Designing a minibinder against ribosomal protein S17

The target is 30S ribosomal protein S17 from unclassified Mycoplasmatales.

Target sequence: MNQVFTGTVIGLKNAKTATVELVTNRLHDKYRKLIKSKKKIQAHNENHELQVGDRVIIKSSRPYSATKRFLVIEKVKSAIPRGVVE

Starting binder sequence: SDDEEELIRRILRKLRAIKVKLRALMDAVEAYKRGGGSKKSKAEYIDILADLYYALDQLAAEYLAESDDDDDEILIEVFVLIVYLQMLYDIVED

Here is the predicted structure of the unmutated complex.
Amino acid sequence: MNQVFTGTVIGLKNAKTATVELVTNRLHDKYRKLIKSKKKIQAHNENHELQVGDRVIIKSSRPYSATKRFLVIEKVKSAIPRGVVE
Amino acid sequence: SDDEEELIRRILRKLRAIKVKLRALMDAVEAYKRGGGSKKSKAEYIDILADLYYALDQLAAEYLAESDDDDDEILIEVFVLIVYLQMLYDIVED
């Protein structure tokens, strides 16, 4: 939980490095409002075909470099599937 | 291991129930966004989304309390469903 985050790809420095804007997975109970983080991080992308706008699931990891401390573990399609969830 | 199998079975049963509700909600939200076929108000959809969000968050917490694998397929699926709820929330909020 605390080590897994969701976010949106906002930049692609190269095939192995994505800049991700984090989205908190908390919904503010009183206001029924999704709390969104504006934090931007660099994530290592081993083999996912990412585009700007893609939603991703990332985890904190051992450093890949001084600034790259996250790993992309799943790509979520930029649009919800055609009304089917498996 | 027997306890772990029981936990996994319970988790999968809860996930299945949530998926059924999510599929229905996706169709309803799409109709709501188009402005023509919705039987519920914006506030009512937000309440349904919040309930499912909370259920998934609790499910993730329950799974992590009994497992120390934070990139397990079950955990990943729970977070994928959370992302779908975030997208639905964005649609309803406009």

All structures and binding outcomes here are computed predictions, not measurements.

Problem. The starting binder is the first reference, the design to beat. Its L75, on helix 3, only grazes target V4. Is L75K predicted to enhance binding?

Solution. No, predicted binding is reduced, and the mutant has no reliable docking position. A charged lysine may be a poor neighbor for the nonpolar valine. The reference stays.

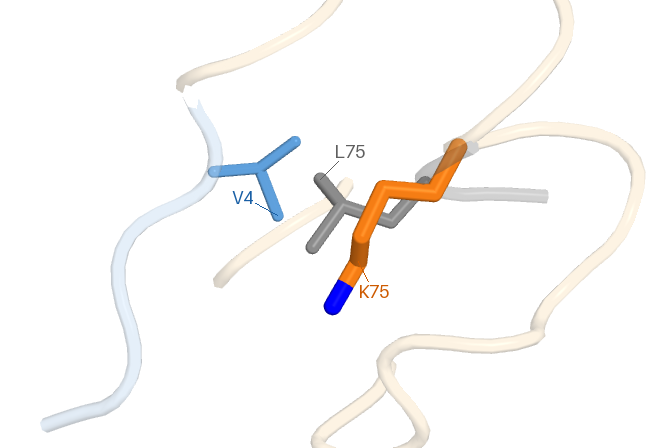
L75K beside target V4, with the old side chain gray, the new one orange and target residues blue. The close-ups each come from a single predicted structure, whose polar contacts are dashed; the text follows the consensus of the predictions, so the two can differ.

Problem. Binder Y84, on helix 3, rests against target V76, I80, P81 and V85. I only have budget for mutants predicted to improve binding. Does Y84W qualify?

Solution. It doesn't; predicted binding goes down. Tryptophan keeps target V76, I80 and P81 but not V85, and binder Q86 trades packing on target L34 for a hydrogen bond to R55. The larger ring may fit less well, though these contacts give no clear explanation.

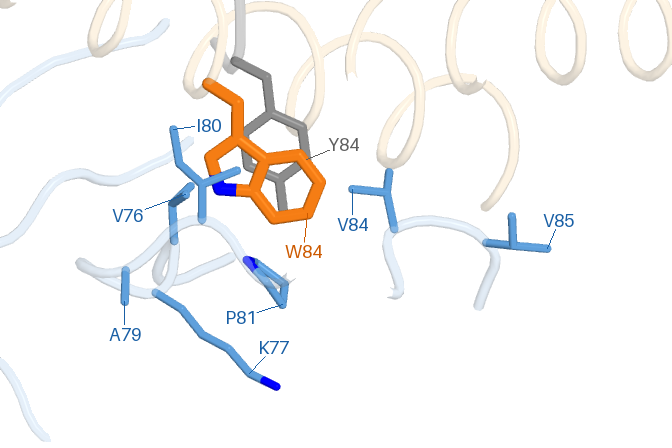
Y84W with target V76, I80, P81 and V85.

Problem. Binder D47, on helix 2, has no lasting target contact. On helix 3, V80 touches target I57, and Y89 lies against L27, K33 and L34. Say we engineer D47S/V80T/Y89K into the binder. Predicted gain, loss, or no real change?

Solution. A large predicted loss, with no dependable bound arrangement. Lysine at 89 could be repelled by target K33 and nearby R32, but the blame cannot be divided among the mutations.

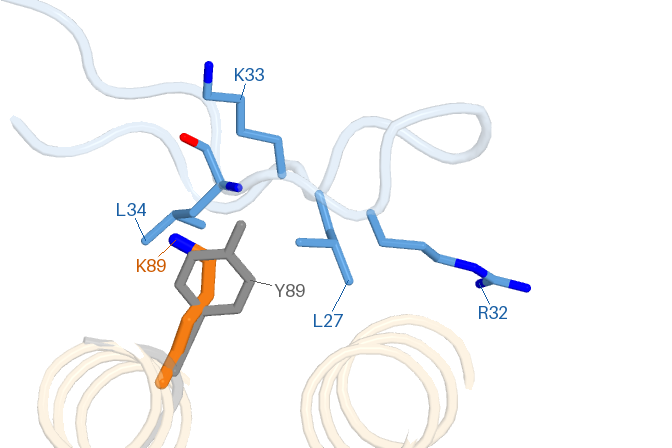
Y89K overlaid on the reference pose, with target L27, R32, K33 and L34.

Problem. On binder helix 1, K19 brushes target V85 and E86, and R23 touches V85. On helix 3, Q86 hydrogen-bonds to target T6 and the T24 backbone and rests on L34. Could K19A/R23Q/Q86N weaken the modeled interaction?

Solution. Yes, it likely weakens it greatly, and the model finds no convincing placement. Asparagine may be too short to reach glutamine's partners, although the helix 1 mutations could also contribute.

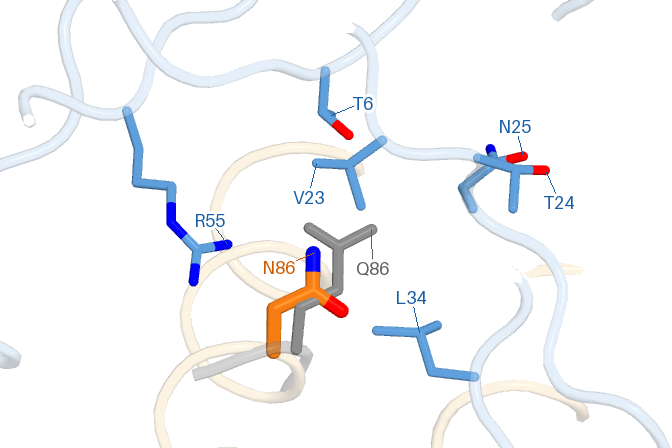
Q86N overlaid on the reference pose, with target T6, T24, N25, L34 and R55.

Problem. Binder Y89 lies against target L27, K33 and L34. What does Y89M alone do to predicted affinity?

Solution. It raises it, and this mutant becomes the reference. Methionine keeps only L34. Meanwhile binder Q86 leaves L34 and hydrogen-bonds to the target V23 backbone, V80 reaches target V76, and D70 touches target N2. A flexible nonpolar side chain may let helix 3 settle better than the rigid ring does.

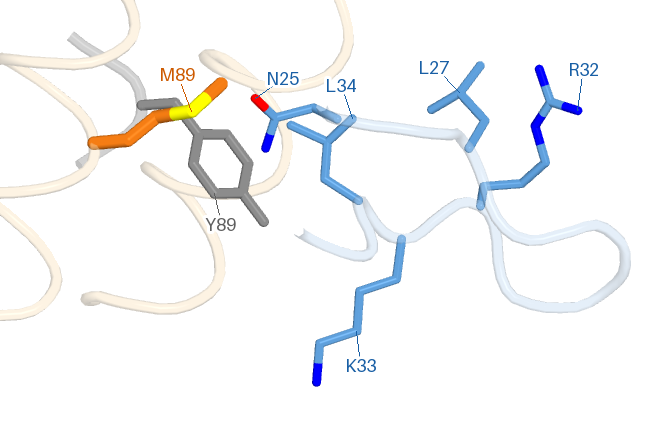
Y89M with target N25, L27, K33 and L34.

Problem. Binder D71, in the loop before helix 3, forms a salt bridge with target K59. L75 grazes target V4, and Y84 contacts V76, I80 and P81. Is D71S/L75Y/Y84F expected to enhance binding?

Solution. No, expected binding falls sharply, and the docking becomes uncertain. The mutant removes a charge, adds bulk at 75 and deletes the hydroxyl at 84; any of these could matter.

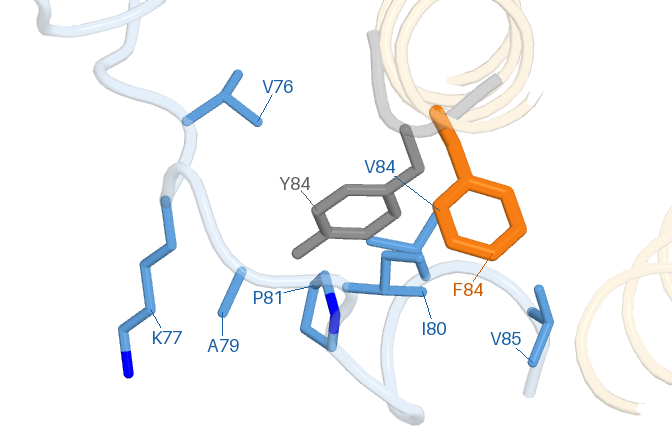
Y84F with target V76, I80 and P81.

Problem. Binder L64, on helix 2, makes no steady contact with the target. If only predicted improvements are worth ordering, does L64M qualify?

Solution. It doesn't; predicted binding goes down. Methionine also stays clear of the target. Binder E30 gains a salt bridge with target R82, while D70 loses one with K59. The effect is presumably indirect, perhaps through packing within the binder.

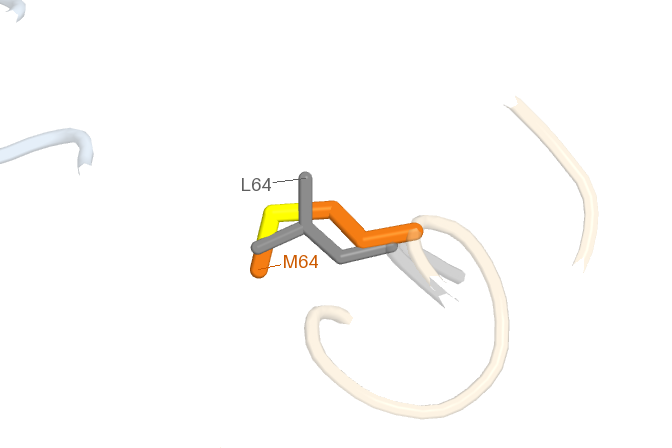
L64M, with no target residue near enough to be drawn.

Problem. Binder I18 and E30, on helix 1, have no persistent target contacts, while F79, on helix 3, sits on target V4 and I57. Say we introduce I18L/E30M/F79H. Gain, loss, or no real change in modeled binding?

Solution. A modeled gain, and all three mutations enter the reference. H79 keeps the old packing, adds target T6 and hydrogen-bonds to the V4 backbone; L18 and M30 stay off the target. Binder D72 takes over the salt bridge to target K59 from D70, which also leaves N2, and L75 now packs against V4. A ring that can both pack and hydrogen-bond plausibly suits this strand, but F79H is not tested alone.

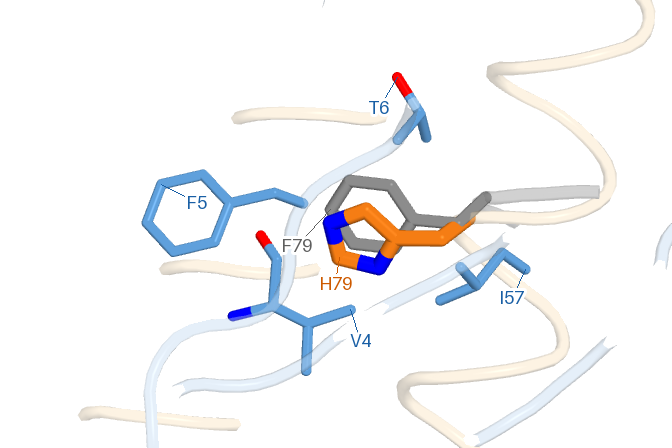
F79H with target V4, F5, T6 and I57.

Problem. In the new reference, binder K19 touches target V85, and L88, on helix 3, touches target I80. Could K19R/L88V weaken the predicted interaction?

Solution. Yes, it likely weakens it a great deal. Neither new residue holds a target contact, and the binder shifts. On helix 2, I46 and A50 leave target L34 and L27, and D47 cedes its salt bridge with target R32 to D51. Binder D90 gains one with R55. Valine may be too short to reach I80, though K19R could share the blame.

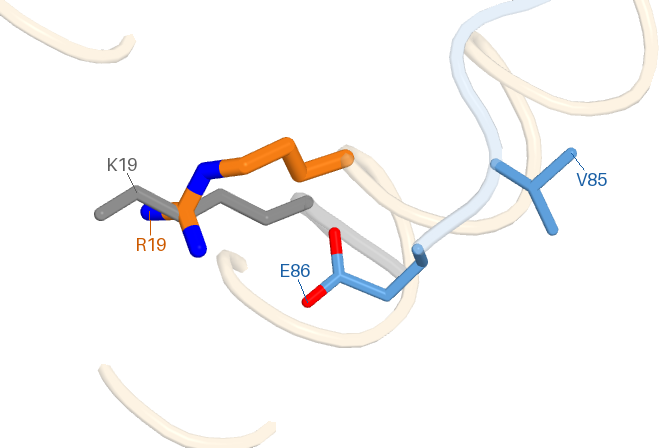
K19R with target V85 and E86.

Problem. Binder D71 now has no steady partner, Q86 hydrogen-bonds to target T6, N25 and R55, and L88 contacts target I80. What does D71E/Q86R/L88Q do to computed affinity?

Solution. It lowers it steeply, leaving no trustworthy complex. Arginine at 86 would put a positive charge beside target R55, and glutamine at 88 a polar group against I80. Either could be costly.

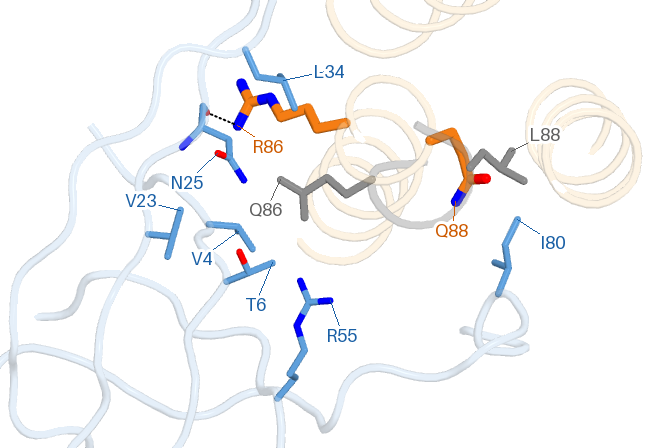
Q86R and L88Q with target T6, N25, R55 and I80.

Problem. Binder Y53, on helix 2, rests on target N25 and hydrogen-bonds to its backbone. On helix 3, I76 contacts target I73 and E74, while E77 has no regular partner. Is Y53F/I76P/E77K predicted to enhance binding?

Solution. No, predicted binding is greatly reduced, with no well-defined pose. Phenylalanine lacks tyrosine's hydrogen-bonding hydroxyl, and proline tends to break helices. Both are plausible causes, as is the charge reversal at 77.

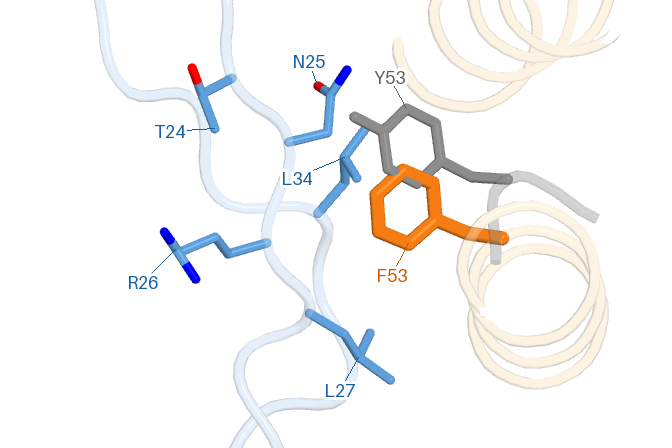
Y53F with target T24, N25, R26, L27 and L34.

Problem. Binder A50, on helix 2, touches target L27, and L88 touches target I80. My budget covers only predicted improvements. Does A50E/L88I qualify?

Solution. It doesn't; predicted binding goes far down. E50 contacts target K33 and L34, forming a salt bridge and a backbone hydrogen bond, while I88 only skims I80. The binder shifts, gaining contacts through Y53, Y84 and D90 but losing I46's packing on target L34 and the salt bridges from D47 to R32 and D72 to K59. The new contacts apparently cannot pay for the old ones.

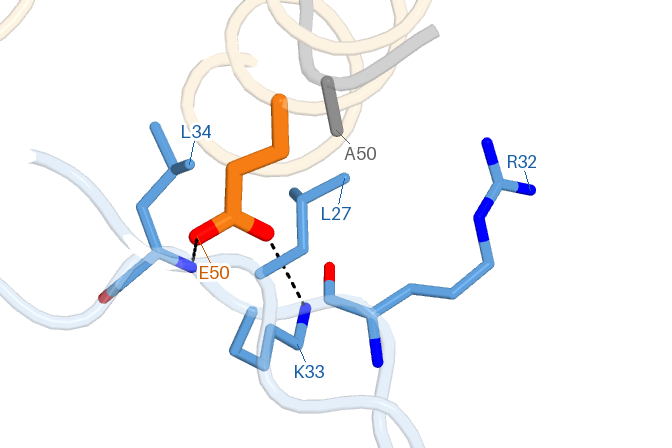
A50E with target L27, R32, K33 and L34.

Problem. Binder D70, in the loop, no longer has a steady contact. I76 lies on target I73 and E74, and Y84 on target V76, I80 and P81. Say we build D70E/I76L/Y84L. Predicted gain, loss, or no real change?

Solution. A large predicted loss, with no settled placement. Each mutation keeps its charge or broadly hydrophobic character, so side-chain shape may matter, though it is unclear at which position.

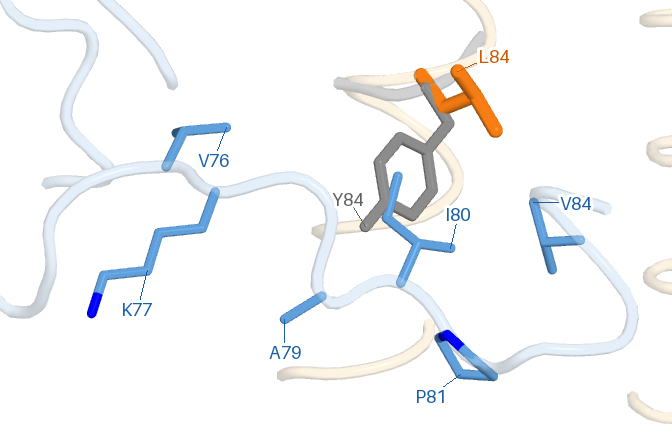
Y84L with target V76, A79, I80 and P81.

Problem. Binder D72, early in helix 3, forms a salt bridge with target K59, and L88 contacts target I80. Could D72W/L88I weaken the modeled interaction?

Solution. Yes, it likely weakens it severely. W72 lies against target N2, V4 and K59 but cannot form the salt bridge, and I88 again scarcely reaches I80. Binder I46 leaves target L34, while R23 gains V84 and E93 pairs with K36. The added packing seems a poor exchange, but neither mutation is isolated.

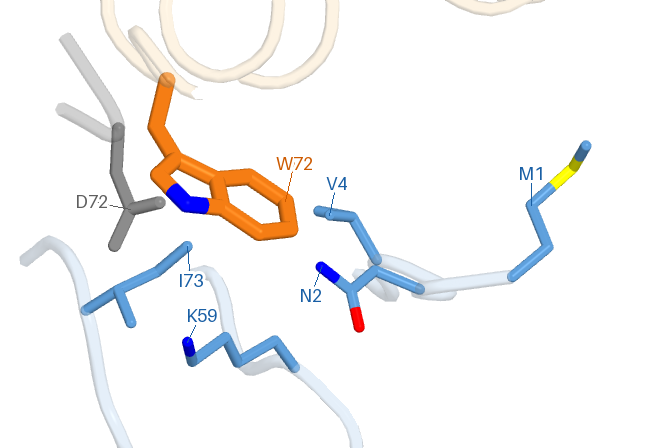
D72W with target N2, V4, K59 and I73.

Problem. Binder D90, late in helix 3, forms a salt bridge with target K36. What does D90E do to predicted affinity?

Solution. It lowers it. E90 pairs with target R55 instead of K36, and binder Q86 loses its hydrogen bond to R55. The longer acid probably competes for a partner that is already engaged.

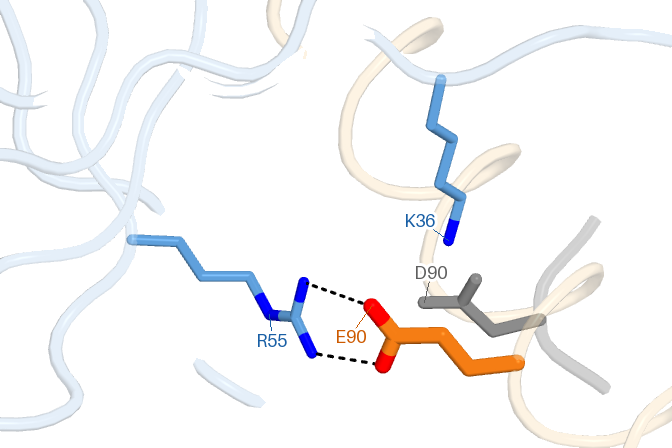
D90E with target K36 and R55.

Problem. Binder Y53 binds the target N25 backbone, D69 in the loop has no stable contact, and Q86 hydrogen-bonds to target T6, N25 and R55. Is Y53R/D69P/Q86T expected to enhance binding?

Solution. No, expected binding drops heavily, and no credible pose emerges. Threonine is probably too short to replace glutamine, and arginine adds positive charge near a basic stretch of the target. Proline may also constrain the loop.

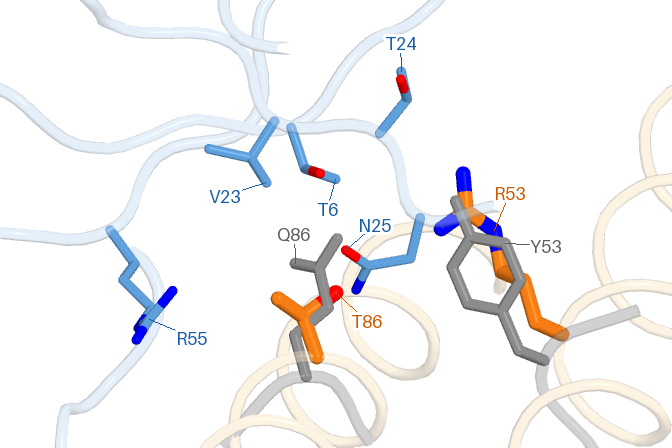
Q86T and Y53R with target T6, V23, T24, N25 and R55.

Problem. Binder S67, in the loop, has no steady contact, while L75 packs against target V4 and L88 against target I80. I can only afford predicted improvements. Does S67M/L75V/L88R qualify?

Solution. It doesn't; predicted binding falls a long way, and the model cannot place the binder with confidence. Shortening one leucine and replacing the other with a charge may undo nonpolar contacts at both ends of helix 3.

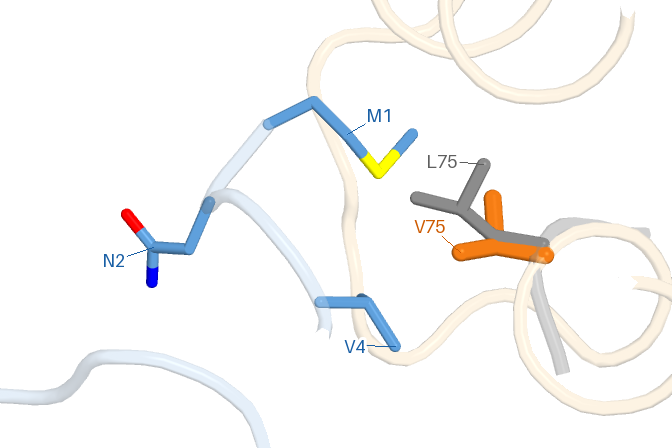
L75V overlaid on the reference pose, with target M1, N2 and V4.

Problem. Binder E77 has no regular target partner, and L88 contacts target I80. Say we make E77D/L88K. Gain, loss, or no real change in computed binding?

Solution. A large computed loss, again without reliable docking. Lysine is a poor match for isoleucine, and aspartate favors helices less than glutamate does. Every mutant that replaces L88 fares much worse, which points to that leucine, although each carries other mutations.

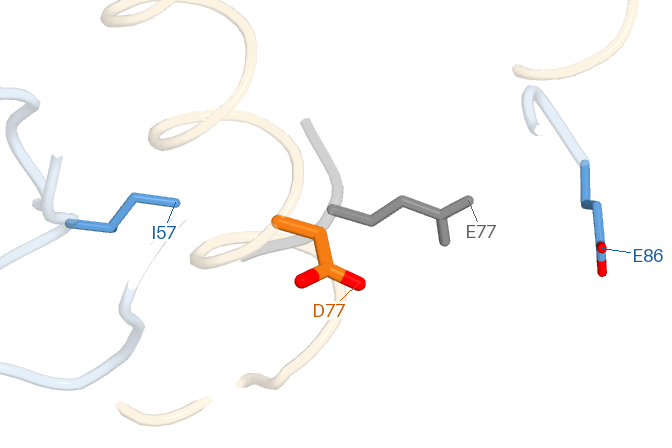
E77D with target I57 and E86.

Problem. On binder helix 3, V80 contacts target I57 and V76, and M87 lies against target R55 and I80. Could V80T/M87D weaken the predicted interaction?

Solution. Unlikely; it should strengthen it, and this mutant becomes the reference. T80 only brushes its old partners, but D87 forms a salt bridge with R55. Binder D72 adds packing on target I73, E93 hydrogen-bonds to the L34 backbone, and Y84 leaves I80. Charge pairing is the likeliest benefit, though the two mutations are not separated. Evidently V80T, also present in the much weaker D47S/V80T/Y89K, can be tolerated.

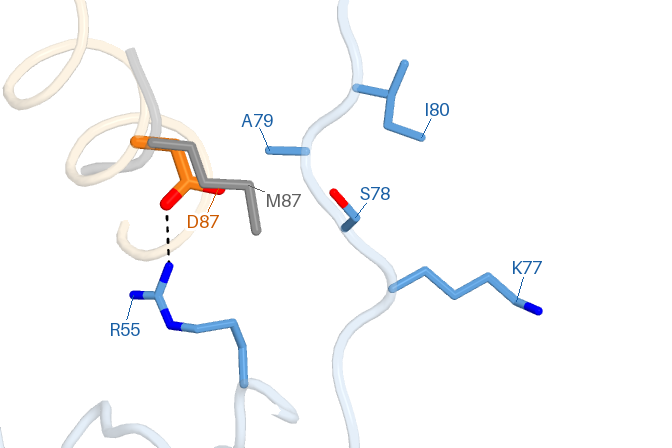
M87D with target R55, S78, A79 and I80.

The best design carries I18L/E30M/F79H/V80T/M87D/Y89M. It is predicted to bind far better than the starting binder, with a confidently modeled interface.

Final binder sequence: SDDEEELIRRILRKLRALKVKLRALMDAVMAYKRGGGSKKSKAEYIDILADLYYALDQLAAEYLAESDDDDDEILIEVHTLIVYLQDLMDIVED

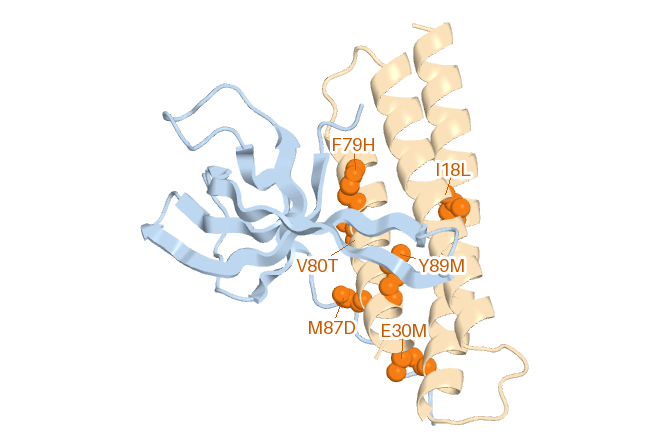
The final complex, with the target pale blue, the binder pale orange and side chains that differ from the start as orange spheres.

The predictions favor a binder that lays helix 3 across the target's strands. Binder L75, I76 and V83 supply nonpolar packing on target V4, I73 and V76. Position 79 appears to suit a ring that also hydrogen-bonds to the V4 backbone, and position 86 a glutamine long enough to reach target T6, V23, N25 and R55. At 89, flexible methionine is preferred to tyrosine beside target L34. Helix 2 supports this with I46 and L49 on target L34, a small A50 on L27, and Y53 bonded to the N25 backbone.

Around this core, the predictions favor well-placed acids facing the target's basic residues: binder D27 with R82, D47 with R32, D72 with K59, D87 with R55 and D90 with K36. They disfavor lysine at 75, tryptophan at 84 and a longer acid at 90. On weaker evidence from combined mutations, they also argue against replacing Q86 or L88, even though L88 has no steady target contact in the final model, and against putting proline in helix 3 or new positive charges on the binding face.